Maturing a nanobody against a DUF402 protein, one variant at a time

The target was a DUF402 domain-containing protein from Actinomycetes, with this sequence: MSATGSDQADRCFVIADEGVQIRKPVTFVDALEGGWYIDLIDLEEAGPKELAVHDLYVDILVPPLGRRYEVLDLDEFADALEDGAIDAATAVRVLRDTQRFIDKHLRNLNQDPPGSWPDFPPAAILGLAELPPFDVAQRT
The binder was a nanobody, and the starting design was: QVQLVESGGGLVQPGGRLRLSCAASGFTFSIHIAQWYRQSPGTERELVAAIFPGLDYTDYGDSVKGRFTISRDNAKTTVYLEMNSLKPEDTATYYCSAFKRKKVYWGRGTQVTVSS

The predicted pose of the binder on its target:
Amino acid sequence: MSATGSDQADRCFVIADEGVQIRKPVTFVDALEGGWYIDLIDLEEAGPKELAVHDLYVDILVPPLGRRYEVLDLDEFADALEDGAIDAATAVRVLRDTQRFIDKHLRNLNQDPPGSWPDFPPAAILGLAELPPFDVAQRT
Amino acid sequence: QVQLVESGGGLVQPGGRLRLSCAASGFTFSIHIAQWYRQSPGTERELVAAIFPGLDYTDYGDSVKGRFTISRDNAKTTVYLEMNSLKPEDTATYYCSAFKRKKVYWGRGTQVTVSS
């Protein structure tokens, strides 16, 4: 049952040096089954073995079909900057991280019919997906 | 806060047509993913149609393909379901659903009855 009683079954992967968290598949929207959802994030050490993940408003949606993506919530990102919920330095970093992620992983070199993206999902999470559960905040 | 209000339901004869509307408020520009679901008494809720932010990407339940069309008007923050060639089995409560900020929002529903 796609609109199910499963509350929080999404697998999430954090790629700290790219400033993102990636989910697949999402349990909260049936139409995204087989797709991906990428959050732009900030990480904060909250203690020994603890990281806090801060959602920085901008998201990238990769639907299950075709080679397409959508950048979401730029309006809320703009409101957050205007309201002071994020500062200018953070906003600049988020914008750069967003473009960098797209250029690195969602390059549309061929506009032909669907197949897997050549550089997506990022290689960093392929290795993590094959390991037993562990701390997802790790990077280089 | 997203609020969704459906309208346009009613009683229609088989072969008729209806247009459902879903007016969204609580954000201005981007209903990211909008969906129509339906539910008949004694059945599970089923996906009828979905529209993604990209203008050319839509999806439909098998039983409505070719008869129903989902669309959106971003200027009015409104999502539509055009229902053609209606059949008695299309009788259900139709719900609008929207996805925003990792949350799913539901309207209260509008009744569609197709009766010969």
The structures and the outcomes below are all computed, reflecting predicted interface quality, and no experiment stands behind them.

The first variant carried A50G plus D56S, with residues counted sequentially along each chain. For the nanobody in complex with the target, this was predicted to be an affinity-neutral change, so the starting design stayed as the baseline. Both positions lie in CDR2. Residue 50 made only light contact with the target's Ala31, before and after. Asp56 had formed a salt bridge with the target's Arg68, while Ser56, shorter and uncharged, only brushed it. The binder's Gln35 gained a hydrogen bond to the backbone of the target's Asp30, which may have offset the loss.

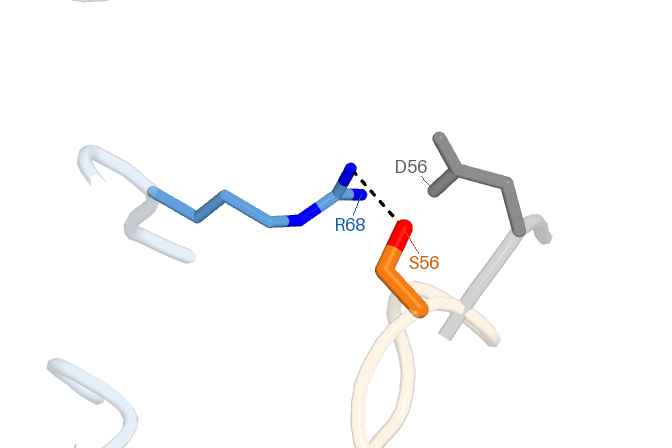
D56S beside the target's Arg68, with the old side chain in gray, the new one in orange and the target in blue. Here and below, any dashes link polar atoms that lie close in one sampled model; only those that persist from model to model count as bonds in the text.

Next came F29Y plus H32Y, two swaps in CDR1. On the matter of this pair, predicted binding was unaffected, and the baseline did not change. Phe29 had grazed the target's Asp75, and Tyr29 held no steady contact. His32 had rested on Leu72 and hydrogen-bonded to Asp73. Tyr32 lay against both residues and hydrogen-bonded to Asp73 and Asp75. Those extra bonds did not show up as a predicted gain, and the contacts do not say why.

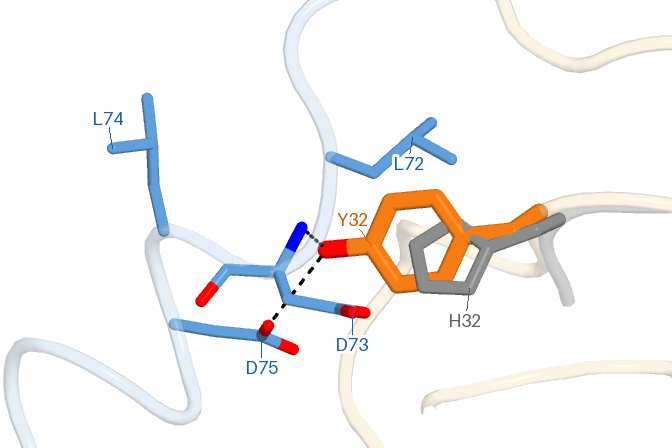
H32Y, from the F29Y plus H32Y variant, near the target's Leu72, Asp73, Leu74 and Asp75.

The third variant was F99G, in CDR3. Once this swap was made, the modelled interaction with the target was undermined, and Phe99 stayed in the baseline. Phe99 had nestled against the target's Phe28, Val29 and Tyr37, a largely apolar and aromatic patch. The variant's pose was too uncertain for its contacts to be read, but glycine has no side chain to fill that patch, which probably explains the drop.

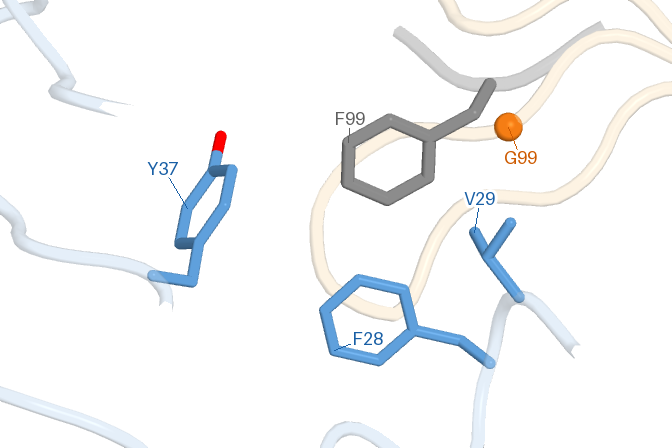
F99G, laid onto the earlier design's pose, near the target's Phe28, Val29 and Tyr37.

I33Y plus G54P followed, one swap in CDR1 and one in CDR2. For the nanobody in complex with the target, this was predicted to be an affinity-reducing change, and neither swap was kept. Ile33 had sat against the target's Val29, Leu32 and Leu61, while Gly54 had only grazed Glu70. No reliable pose emerged for the variant. Tyrosine is larger than isoleucine and may not have fitted the same apolar spot, but the stiffer proline could equally be to blame.

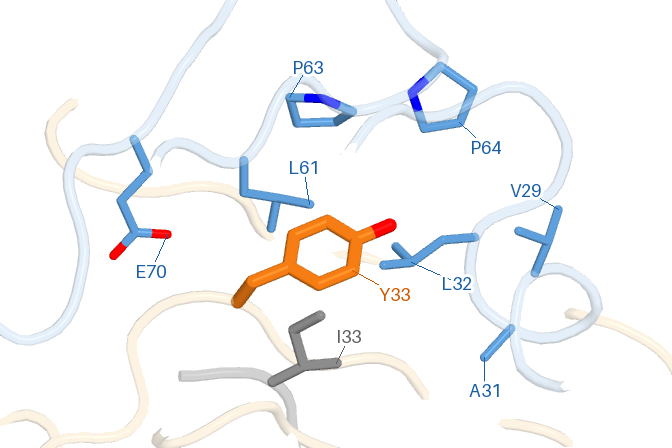
I33Y, from the I33Y plus G54P variant, near the target's Val29, Leu32, Leu61 and neighboring residues.

Then H32N was tried alone. On the matter of this swap, predicted binding was unaffected, and the baseline kept His32. Asparagine is smaller than histidine but still polar, and it held the same two contacts, resting on the target's Leu72 and hydrogen-bonding to Asp73. That likeness probably explains the level result. The salt bridge between the binder's Asp56 and the target's Arg68 disappeared, again without a predicted cost.

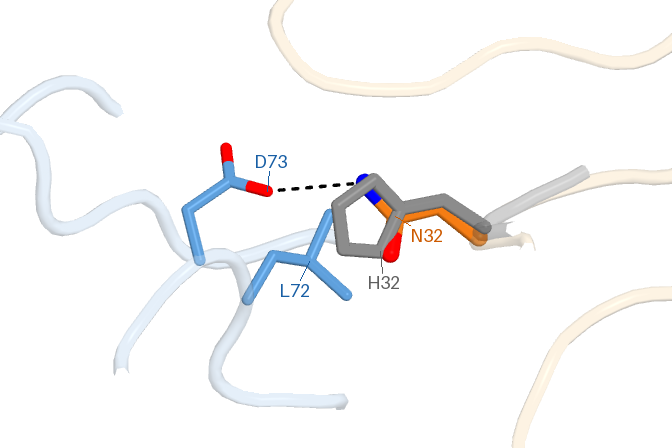
H32N near the target's Leu72 and Asp73.

H32Y was then tested without F29Y. Once it was made, the predicted interaction with the target was undermined, and His32 remained. The variant's contacts could not be read with confidence, so they do not explain the result. The same swap had been neutral beside Tyr29, which suggests that its effect depends on its surroundings.

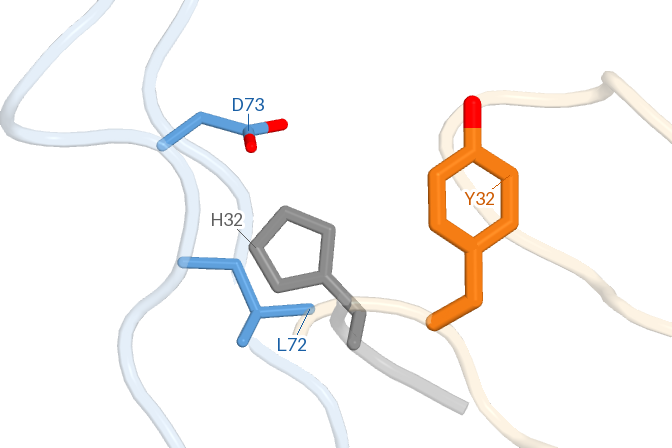
H32Y, as a single swap, near the target's Leu72 and Asp73.

The next variant joined F29Y in CDR1 to R101S in CDR3. For the nanobody in complex with the target, this was predicted to be an affinity-enhancing change, and both swaps entered the baseline. Tyr29 now lay along the target's Asp75, Glu76 and Asp79 and hydrogen-bonded to Asp79. Arg101 had made salt bridges with Asp55 and Glu76 and leaned on Tyr57 and Asp73. Ser101 kept only hydrogen bonds to Asp73 and Glu76. Leu47 and Leu55 of the binder also picked up contacts. The new contacts at Tyr29 may have outweighed the lost salt bridges, but the two swaps came together and neither can be credited alone.

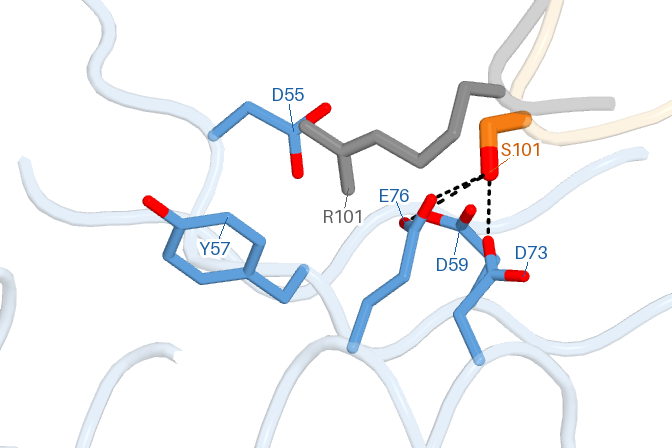
R101S, from the F29Y plus R101S variant, near the target's Asp55, Tyr57, Asp59, Asp73 and Glu76.

On this new baseline, H32N was combined with F52I, in CDR2. On the matter of this pair, predicted binding was unaffected, and neither swap was carried forward. Asn32 still rested on the target's Leu72 but lost the hydrogen bond to Asp73. Phe52 had covered Ala31, Leu32 and Leu61, and the smaller Ile52 reached only Leu61. Ile33, Leu55 and Tyr57 of the binder each gained a contact, which may have made up the difference.

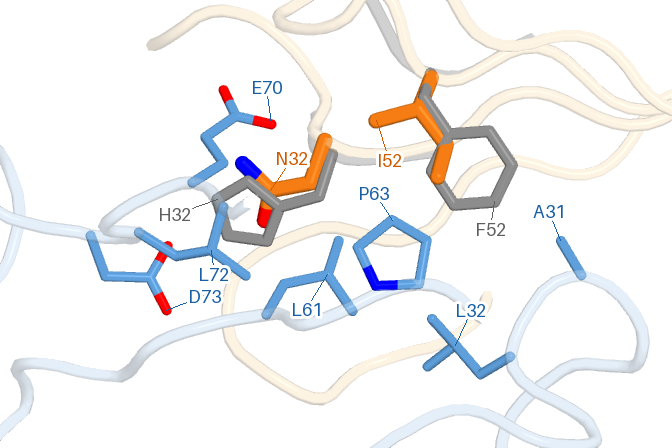
F52I plus H32N near the target's Ala31, Leu32, Leu61, Leu72, Asp73 and neighboring residues.

K100S came next, in CDR3. Once this swap was made, the interaction with the target was predicted to be strengthened, and Ser100 joined the baseline. Lys100 had formed salt bridges with the target's Asp73 and Asp75, whereas Ser100 touched nothing steadily. Nearby, the binder's Ser30 gained hydrogen bonds to Asp75 through both its backbone and its side chain, and Gln35 gained one to the backbone of Ala31. Perhaps the smaller, uncharged serine left Asp75 free for Ser30. Opposite charges in contact, at any rate, do not guarantee a better prediction.

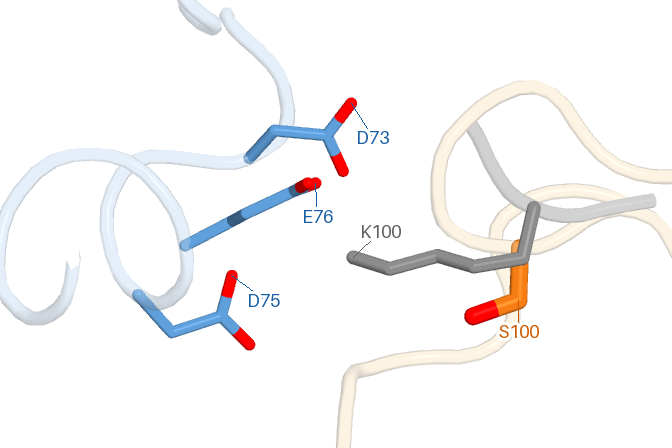
K100S near the target's Asp73, Asp75 and Glu76.

The following variant was Y29N. For the nanobody in complex with the target, this was predicted to be an affinity-reducing change, and Tyr29 stayed. The tyrosine had lain along the target's Asp75, Glu76 and Asp79, with a hydrogen bond to Asp79. Asn29 kept only Glu76, and both of Ser30's hydrogen bonds to Asp75 were lost as well. Asparagine is polar but small and has no ring, so it probably could not cover the same stretch.

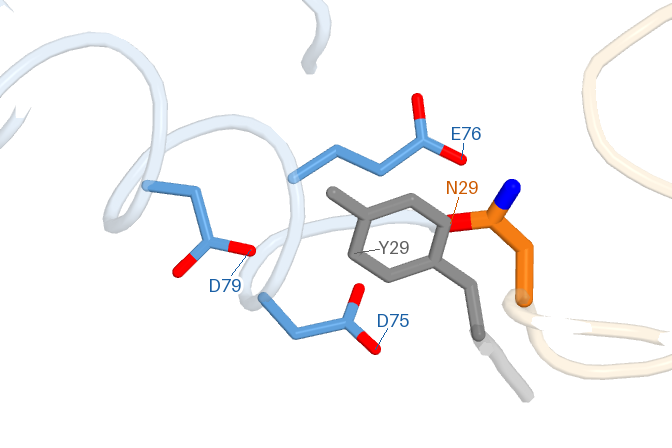
Y29N near the target's Asp75, Glu76 and Asp79.

S30P in CDR1 was then paired with S101G in CDR3. On the matter of this pair, predicted binding suffered badly, by a large margin, and both serines were retained. Ser30 had hydrogen-bonded to the target's Asp75 and Ser101 to Glu76, and the replacements made only light contact there. Proline and glycine both lack serine's hydroxyl group, a likely part of the cause. The pair does not show which loss mattered more.

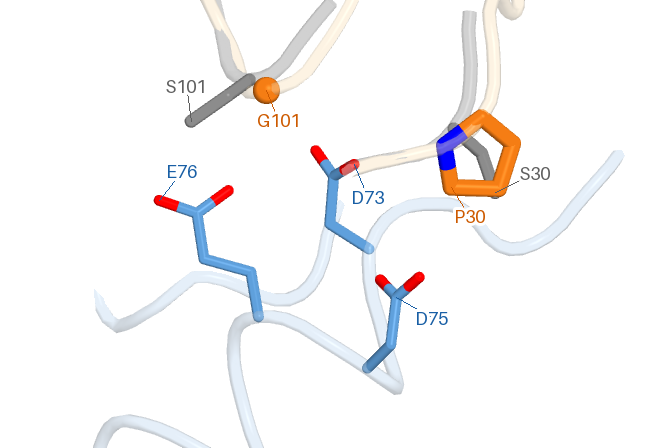
S101G plus S30P near the target's Asp73, Asp75 and Glu76.

F52L was tried next. Once it was made, the interaction was predicted to be preserved as in the baseline, which kept Phe52. The phenylalanine had pressed on the target's Ala31, Leu32, Leu61 and Pro63, and Leu52 touched the same four more lightly. Leucine is smaller but still apolar, which may be enough for this greasy patch.

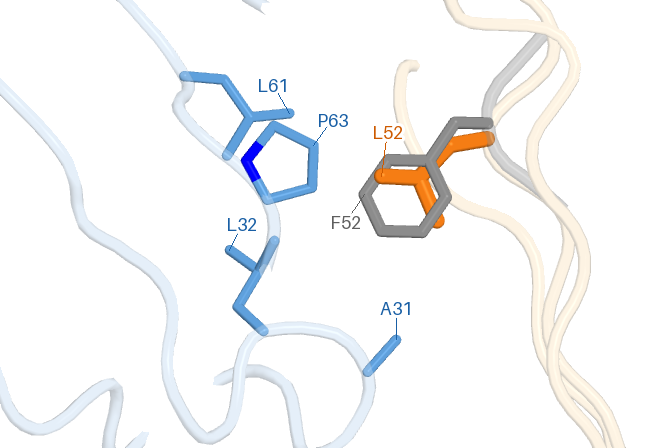
F52L near the target's Ala31, Leu32, Leu61 and Pro63.

The I33P variant returned to CDR1. For the nanobody in complex with the target, this was predicted to be an affinity-reducing change, and Ile33 stayed. Pro33 still met the target's Val29 but lost Leu32. The binder's His32 also exchanged its hydrogen bond to Asp73 for one to Glu70. Proline's rigid ring probably disturbed this stretch of the loop.

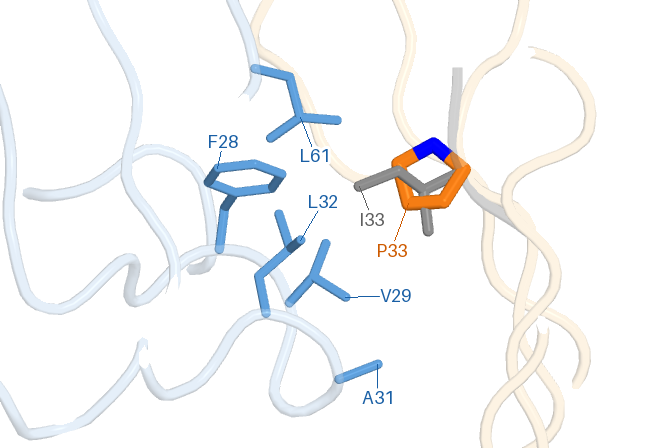
I33P near the target's Val29, Leu32 and neighboring residues.

Y29H plus H32N came after that. On the matter of this pair, predicted binding suffered, and the baseline was unchanged. His29 hydrogen-bonded to the target's Asp75 and rested on Glu76, but lost Asp79. Asn32 kept Leu72 and lost both of its contacts with Asp73. Histidine's smaller ring may not replace tyrosine here. H32N had been neutral in earlier variants, which points toward position 29 without proving it.

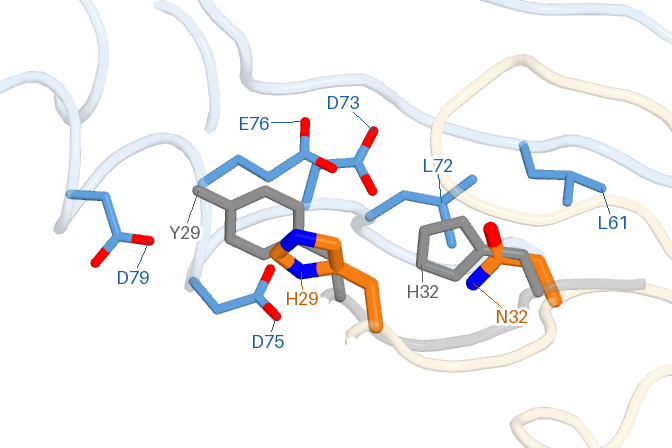
Y29H plus H32N near the target's Leu72, Asp73, Asp75, Glu76, Asp79 and Leu61.

Another CDR1 pair was Y29E plus Q35D. Once these swaps were made, the modelled interaction was undermined, and neither was kept. Glu29 sat close to the target's Asp75, Glu76 and Asp79, all negatively charged like itself. Gln35 had hydrogen-bonded to the backbone of Ala31, and Asp35 made only light contact. Repulsion between like charges is a likely contributor, though the pair leaves the shares unsettled.

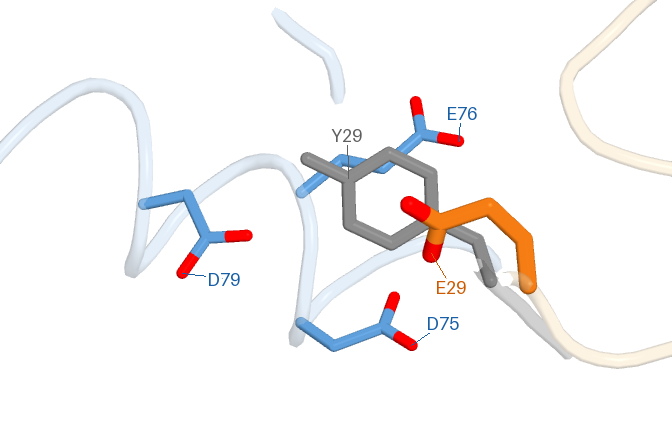
Y29E, from the Y29E plus Q35D variant, near the target's Asp75, Glu76 and Asp79.

The last variant combined T28K in CDR1 with P53I in CDR2. For the nanobody in complex with the target, this was predicted to be an affinity-enhancing change, and both swaps entered the baseline. Thr28 had made no steady contact, while Lys28 formed a salt bridge with the target's Asp79. Residue 53 had no steady contact before or after. The new pairing of opposite charges is the visible candidate for the gain, but P53I was never tested apart from it.

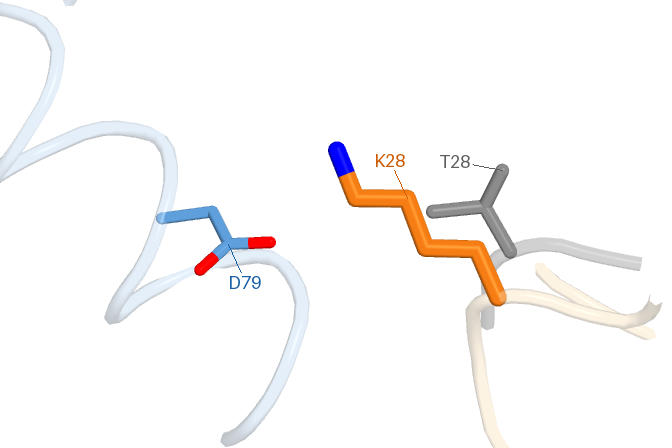
T28K, from the T28K plus P53I variant, near the target's Asp79.

That made this variant the overall best, predicted to be far better than the start, with an interface modelled at moderate confidence. It carried T28K, F29Y, P53I, K100S and R101S: QVQLVESGGGLVQPGGRLRLSCAASGFKYSIHIAQWYRQSPGTERELVAAIFIGLDYTDYGDSVKGRFTISRDNAKTTVYLEMNSLKPEDTATYYCSAFSSKKVYWGRGTQVTVSS

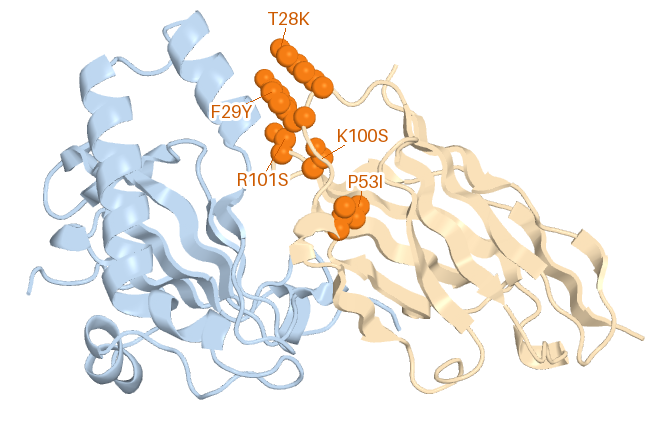
The whole final complex, with the target in pale blue, the binder in pale orange and the side chains that differ from the start as orange spheres.

What this target wants, as far as the predictions go, is a binder that serves two kinds of surface. One is acidic: Asp73, Asp75, Glu76 and Asp79. Facing it, the predictions favor tyrosine at position 29, since asparagine alone did worse, as did histidine and glutamate in pairs. They also favor serine at 30 and 101, though those two were only lost together, and perhaps lysine at 28. Position 32 accepted histidine or asparagine, while tyrosine gave mixed results. Positive charge was not welcome everywhere, because serine outdid lysine at 100.

The other surface is mostly apolar, built around Phe28, Val29, Leu32, Leu61 and Tyr37. The predictions favor phenylalanine at 99 and isoleucine at 33, where proline did worse, as did tyrosine alongside G54P. Position 52 was more forgiving, with leucine, and isoleucine beside H32N, both holding level. The salt bridge from Asp56 to Arg68 looked expendable. The things to avoid are acidic side chains facing the acidic patch, an emptied pocket at 99, and proline at 33 and probably at 30.